A phenylalanine set among leucines and alanines is the landmark of this binding site on DNA polymerase III subunit theta from Escherichia coli O157:H7. Facing it is a helical minibinder of 92 residues.

Target sequence: MLKNLAKLDQTEMDKVNVDLAAAGVAFKERYNMPVIAEAVEREQPEHLRSWFRERLIAHRLASVNLSRLPYEPKLK

Starting binder: SKEVIEALLDGMTRAMALAVSKGESDEELKEEILEKLDELEEEAKDYPELKELIKEFREVVKKMSEINKFEAIDRTMKIHFDFQDEVKELLN

Backbone model:
Amino acid sequence: MLKNLAKLDQTEMDKVNVDLAAAGVAFKERYNMPVIAEAVEREQPEHLRSWFRERLIAHRLASVNLSRLPYEPKLK
Amino acid sequence: SKEVIEALLDGMTRAMALAVSKGESDEELKEEILEKLDELEEEAKDYPELKELIKEFREVVKKMSEINKFEAIDRTMKIHFDFQDEVKELLN
Repeated sequence: MLKNLAKLDQTEMDKVNVDLAAAGVAFKERYNMPVIAEAVEREQPEHLRSWFRERLIAHRLASVNLSRLPYEPKLK
Repeated sequence: SKEVIEALLDGMTRAMALAVSKGESDEELKEEILEKLDELEEEAKDYPELKELIKEFREVVKKMSEINKFEAIDRTMKIHFDFQDEVKELLN
């Protein structure tokens, strides 16, 4: 039973959470789900908004590359 | 049970965020995520739809070092939003 998740400091967890939010925006954009990237950015801590934008660019680029893989998500 | 459902959402979201950001390159973190999912699955025993989504994410985590990184993130994001939708239904 490992509890190493508690070893990540608060700054690292904040960046990880911002990364998730950016991945979520790129996901919704790829599947034509309603999303406003700027609104999600404003929800992020001010000091991490540039990190959010950087991660969003990365996830958007990955979304283009995913179109080359066989994948058919179930719509909700 | 609102407190339980919200704790499940928080724990699941934290696990998925770690997997998206760091999971594929850290086997120790992968094992910690899998152990957290065991805990979440037990806590979700009264919520079968949430329990099934936890099981689906466990399968993604088990395969994340074997499949395309971006495919693993895509599947994780689908589960993330499905979990949020189910929590919304339960708390309605």

All structures and binding outcomes here are computed predictions, and none has been measured.

That phenylalanine, target F27, meets D74, M77, K78 and F81 on the binder's helix 4. Binder helix 1 lies along the target from E12 to L20, while helix 2 meets the target's N-terminal segment. Every replacement is made in the binder, and each variant is built from and compared with the reference, the best design so far.

Problem: What verdict would you give E32L, R75V and M77E together for binding the target?

Solution: Unfavourable; predicted binding drops sharply. In the reference, E32 touches target L2 and K3 and hydrogen-bonds to the N4 backbone, R75 has no lasting partner, and M77 nestles against target L20, A23 and F27. The variant cannot be placed reliably. Burying a charge in that nonpolar patch is a plausible cause, though M77E is not tested alone.

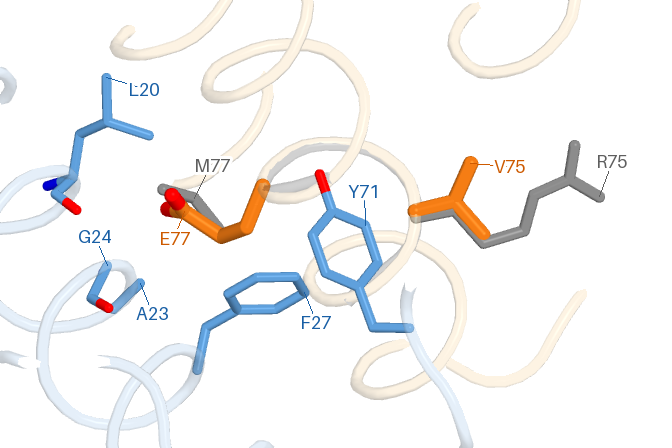
M77E and R75V near target L20, A23 and F27, with old side chains gray, new ones orange and target residues blue. These views use one predicted model apiece and draw its polar contacts as dashes; the text counts only contacts that most of the models share.

Problem: You need a binder at least as good as the reference. Does the variant with E28Y and E35L clear that bar?

Solution: No, it is predicted to fall far short. On helix 2, E28 has no regular contact and E35 only grazes target L2; neither new side chain engages. Yet the binder shifts, separating its A17 from target V16 and L20. The local contacts do not explain why.

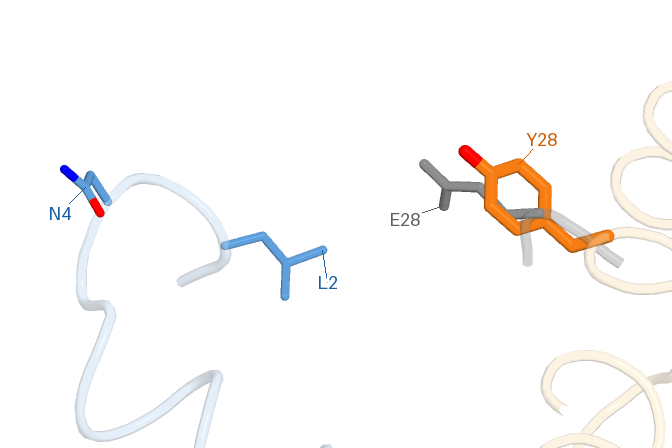
E28Y beside target L2 and N4.

Problem: Would you expect K22F, E35L and M77Y to loosen this binder's hold on the target?

Solution: Yes, the modelled hold loosens greatly, and no dependable arrangement emerges. Phenylalanine cannot keep K22's salt bridge to target E12, and a rigid tyrosine may fit poorly where flexible M77 meets target L20, A23 and F27. E35L may also contribute.

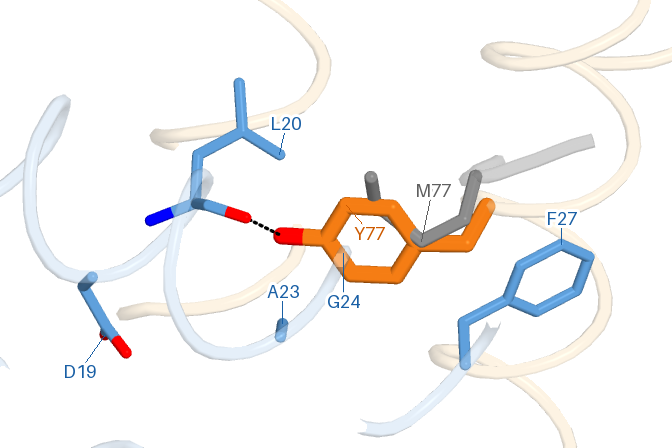
M77Y among target L20, A23, G24 and F27.

Problem: How would you judge D74Y with H80I for binding?

Solution: Strongly unfavourable; computed binding falls, and the binder's placement becomes uncertain. In the reference, H80 only brushes target L20, but D74 forms a salt bridge with target R30 and a hydrogen bond with Y31. Tyrosine removes that charge and adds bulk, making D74Y the likelier, though unproven, cause.

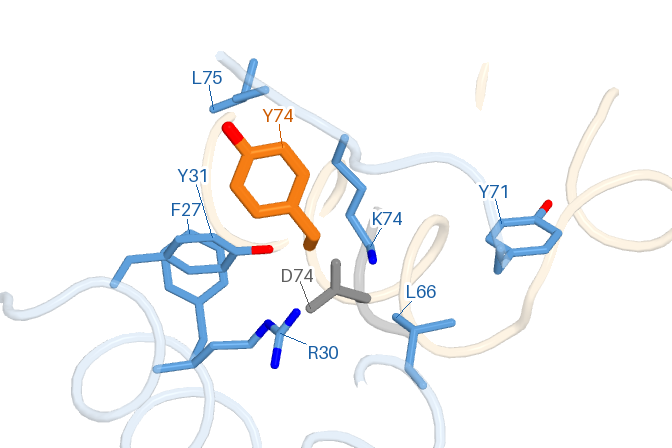
D74Y with target F27, R30, Y31 and L66.

Problem: Is a variant carrying E32Y and D82W at least as good as the reference?

Solution: No, its predicted binding is far weaker. Large aromatics replace E32, which hydrogen-bonds to the backbone of target N4, and D82, which pairs with target K76. Losing these polar links may matter, but there is no trustworthy model of the new complex to inspect.

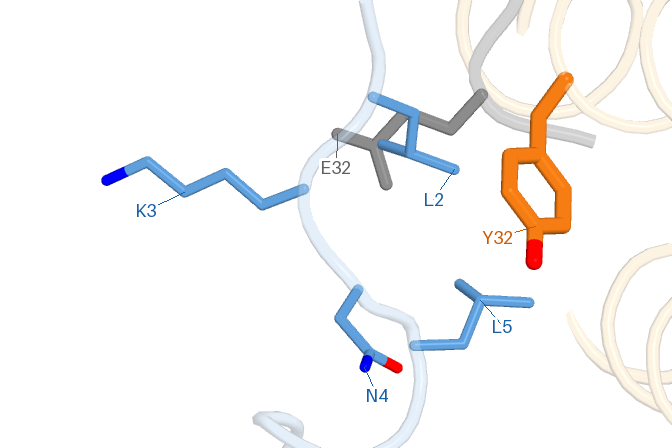
E32Y beside target L2, K3, N4 and L5.

Problem: Would L18V, E28Y and K78Y loosen the hold?

Solution: Yes, severely, in a prediction that settles on no clear binding position. L18 normally fills a hydrophobic patch of target L5, L8, M13 and V16, which shorter valine may underfill. K78 lies along target F27 and K74, where tyrosine could crowd. Neither effect can be separated from that of E28Y.

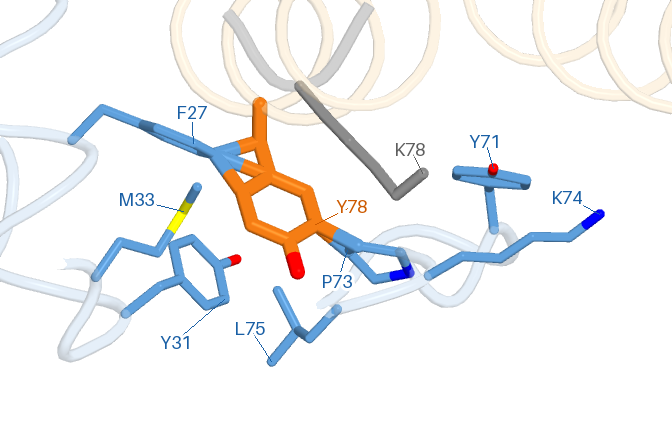
K78Y near target F27, Y31, Y71 and K74.

Problem: What is your verdict on R14A, K78Q and H80Q?

Solution: Unfavourable; predicted binding goes down. A14 loses arginine's contact with target M13, Q78 keeps target F27 but not K74, and Q80 settles against target L20. The binder also moves, breaking the hydrogen bond from its S21 to target D19. A long side chain at 14 may help seat helix 1, although any of these replacements could be responsible.

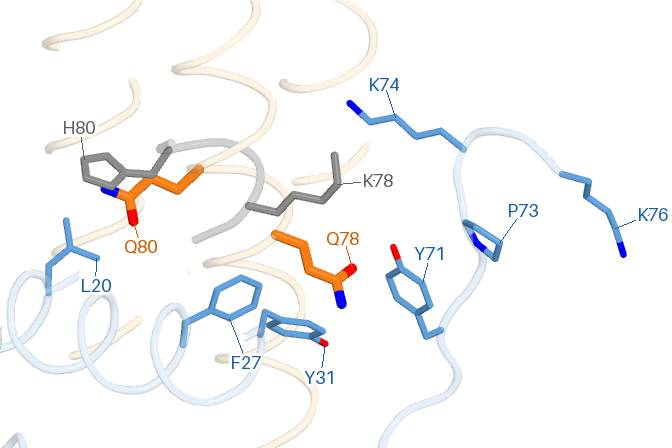
K78Q and H80Q with target L20, F27 and K74.

Problem: Does L18I with K78Q meet the standard of the reference?

Solution: Yes, it roughly matches it in predicted binding. I18 retains target L5, L8 and M13 while losing V16. Q78 still lies against target F27 and adds a hydrogen bond to Y71, suggesting that the lysine's charge is dispensable here. A tie is not carried forward, so the starting design remains the reference.

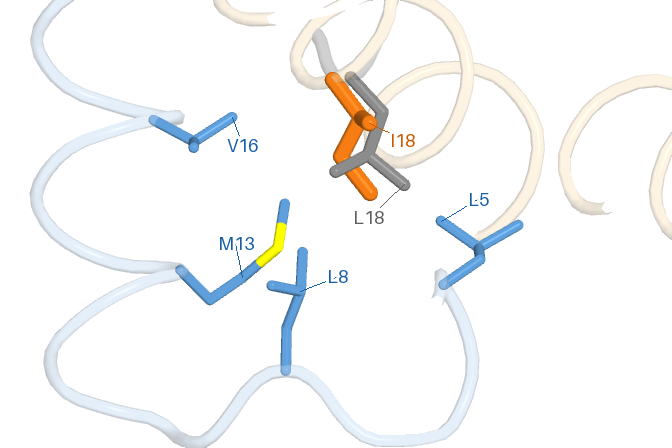
L18I among target L5, L8, M13 and V16.

Problem: Would you expect K36D and F70A to weaken the binder's grip?

Solution: No, the modelled grip tightens. On helix 2, D36 keeps lysine's contact with target L5 and adds L2. On helix 4, A70 still reaches target A62 and L66, so the ring appears unnecessary. Aspartate may suit the target's positively charged N-terminal end better than lysine does, but the credit cannot be divided. Both replacements enter the reference.

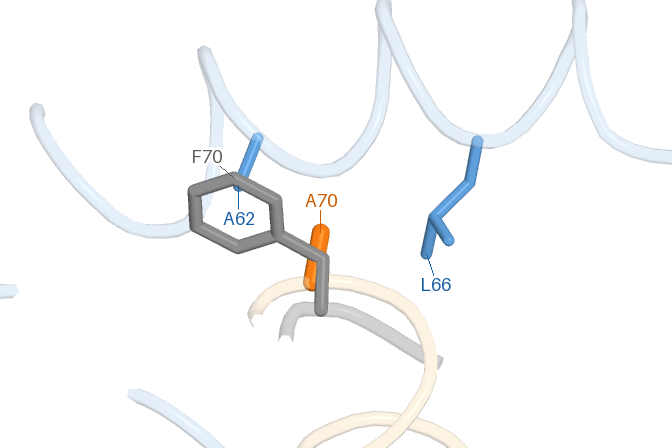
F70A opposite target A62 and L66.

Problem: What verdict would you give R14K?

Solution: Mildly favourable; predicted binding rises slightly. Lysine preserves the charge and the contacts that arginine now makes with target L5 and M13, and it also reaches L2. Binder D36 lets go of target L5 but gains hydrogen bonds to the backbone of K3 and N4. The slimmer side chain may let this segment settle more snugly. R14K is carried forward.

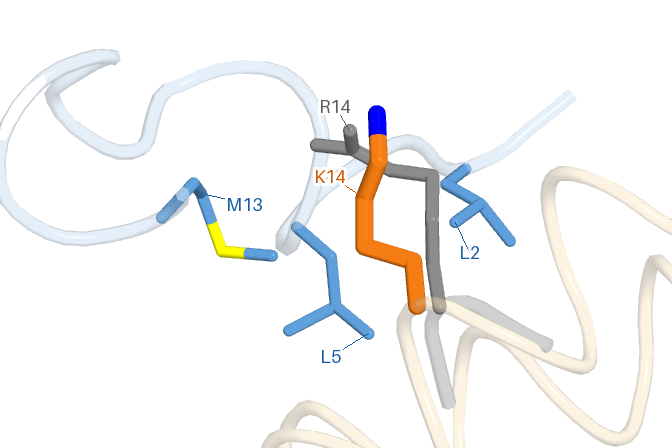
R14K with target L2, L5 and M13.

Problem: You need to do no worse than the reference. Does D10G clear that bar?

Solution: Yes, the prediction is about level. Neither aspartate nor glycine at this binder position makes lasting contact with the target. Glycine can destabilise a helix, but no binding penalty is predicted here. The reference keeps D10.

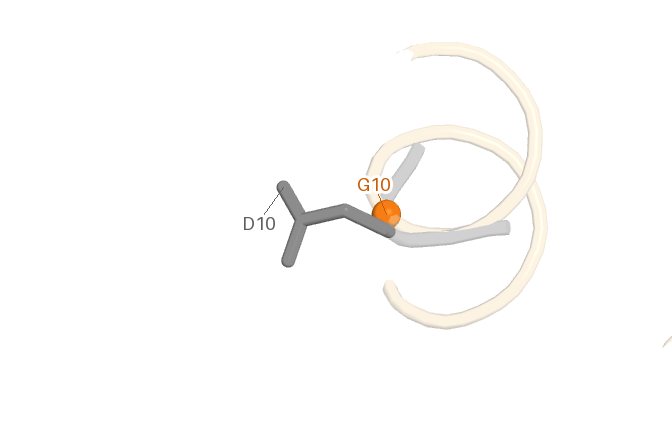
D10G, with no target residue close enough to draw.

Problem: Would A17M, K22Y and H80V loosen the hold?

Solution: Yes, the computed hold is much looser. M17 keeps alanine's contacts with target V16 and L20 and adds N17. Y22 trades the salt bridge to target E12 for a hydrogen bond, while V80, like histidine, only skims target L20. Binder L18 loses target M13, and binder S21 loses target V16, so added bulk may be prying helix 1 away.

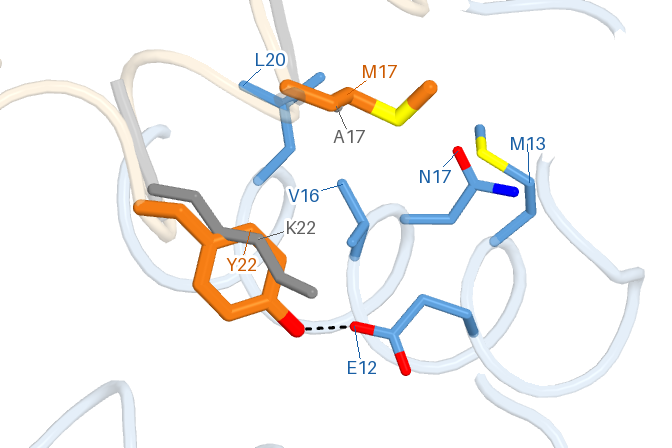
A17M and K22Y along target E12, V16, N17 and L20.

Problem: How would you rate E32D, E43I and S65A for binding?

Solution: Neutral; predicted binding is flat. D32 preserves the backbone hydrogen bond with target N4, and position 65 on helix 3 stays out of the interface. I43 gives up glutamate's hydrogen bond to the backbone of target M1, but binder E39 gains one there, perhaps compensating.

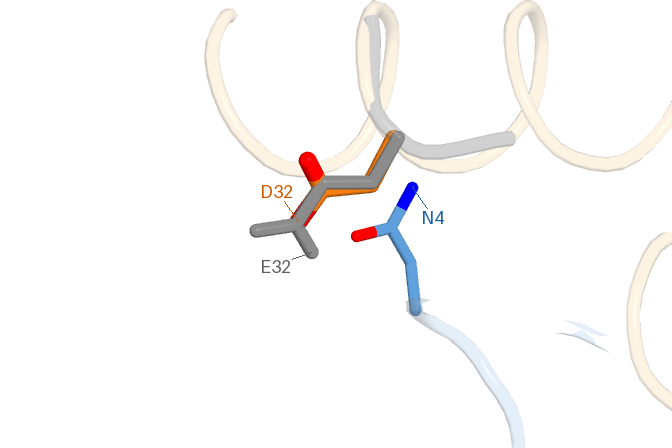
E32D next to target N4.

Problem: Does E32D alone measure up to the reference?

Solution: Yes, it is predicted to match it, and the reference stands. Either acid rests against target N4 and makes the same backbone hydrogen bond, which plausibly explains why shortening the side chain by a carbon matters little.

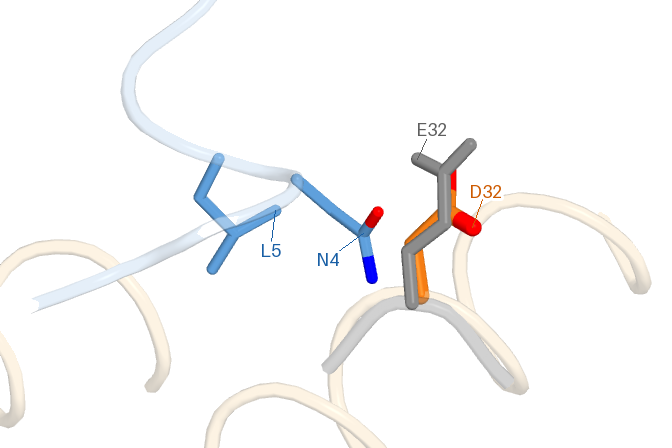
E32D with target N4 and L5.

Problem: Would you expect A15L with K63E to loosen the hold?

Solution: No, the modelled hold is essentially unchanged. Where A15 on helix 1 scarcely reaches target L5, leucine lies against both L2 and L5. However, binder K14 loses target L2, and binder L18 loses target L5 and M13, so the gains may simply offset the losses. Position 63 has no regular target partner with either charge.

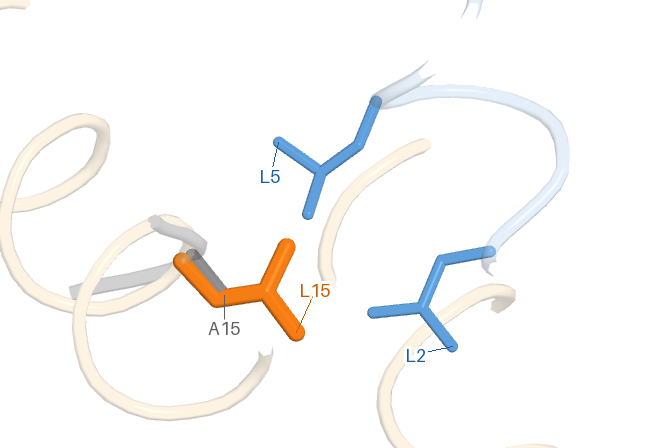
A15L facing target L2 and L5.

Problem: What is your verdict on A15L by itself?

Solution: Neutral; computed binding hardly moves. Leucine makes fuller contact with target L5, but binder I33 loses that same residue and binder K14 loses target L2. Contact again seems to be redistributed, and the reference keeps its alanine.

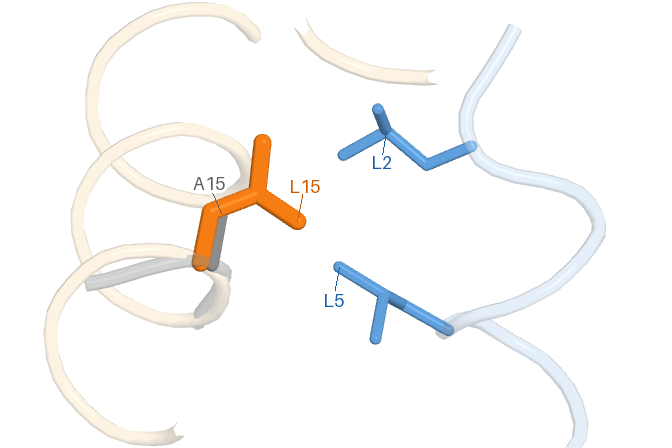
A15L alongside target L2 and L5.

Problem: Is the L29I variant at least as good as the reference?

Solution: No, it falls far short in predicted binding. L29 on helix 2 only brushes target L5, and isoleucine only brushes target L2 and N4. Still, the binder shifts, with its K14 leaving target L2 and M13 and its A17 leaving target L20. Branching nearer the backbone may disturb how the binder's helices fit together, though such faint contacts cannot establish the cause.

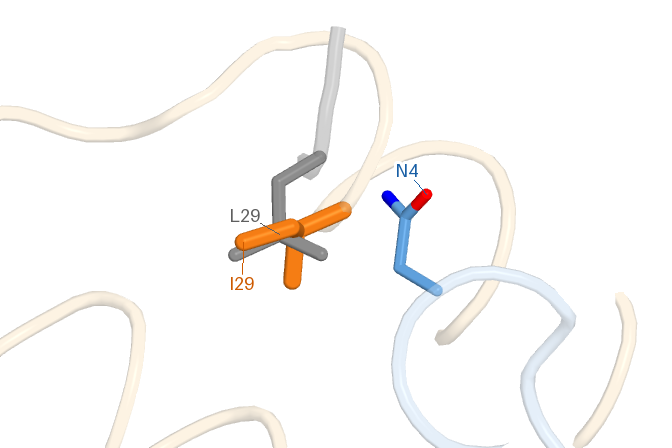
L29I near target N4, with the old binder laid onto the new pose.

Problem: Would A15L, M16I and K55Q together loosen the binder's hold?

Solution: No, they are predicted to tighten it. L15 rests on target L2 and L5, I16 lightly touches target L20 where methionine had no regular contact, and position 55 remains outside the interface. Binder H80 also closes onto target L20. Since A15L alone is neutral, the gain presumably needs M16I, K55Q or both, perhaps acting with the leucine. All three are carried forward.

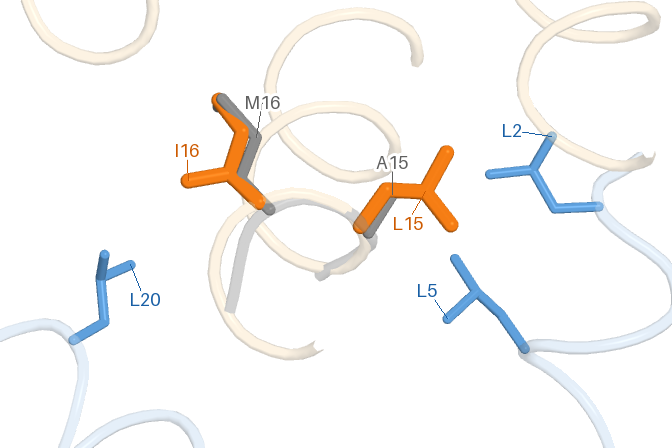
A15L and M16I with target L2, L5 and L20.

This variant is the best design overall. It carries R14K, A15L, M16I, K36D, K55Q and F70A, has a confidently modelled interface, and is predicted to bind far better than the start.

Final binder: SKEVIEALLDGMTKLIALAVSKGESDEELKEEILEDLDELEEEAKDYPELKELIQEFREVVKKMSEINKAEAIDRTMKIHFDFQDEVKELLN

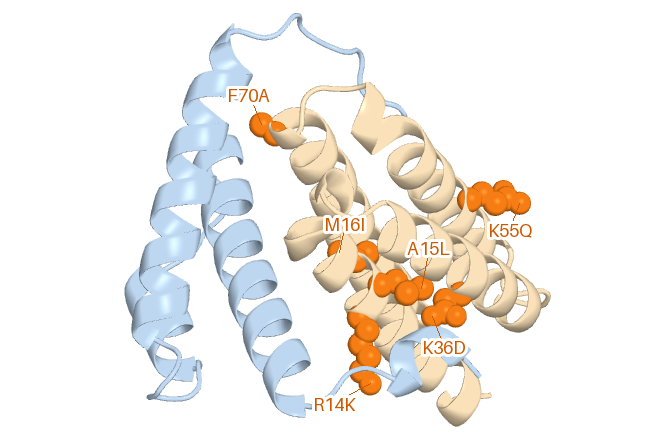
The whole final complex, with the target pale blue, the binder pale orange and side chains that differ from the start as orange spheres.

Against this target, the predictions favour a closely fitted nonpolar interface edged with polar partners. On binder helix 4, that means flexible, hydrophobic M77 against target L20, A23 and F27, aromatic F81 over target G24 and F27, and acidic D74 paired with target R30 and Y31. Alanine suffices at binder position 70, at least alongside D36.

On helix 1, they favour small A17 against target V16 and L20, leucine or isoleucine at 18, and lysine slightly over arginine at 14. Binder S21 offers a hydrogen bond to target D19, and binder K22 a positive charge to target E12. On helix 2, acidic residues at 32, 35, 36, 39 and 43 hydrogen-bond with the target's N-terminal segment, whose leucines also meet binder L15, a replacement favoured in company with I16 and Q55.

The predictions argue against isoleucine at binder position 29. They also caution against charge or a ring at 77, aromatics at 22, 28, 32 or 74, leucine at 35 and extra bulk at 17, although these warnings all come from combined replacements. Preserving the fit and its polar links generally fares better than trading charged residues for large hydrophobic ones.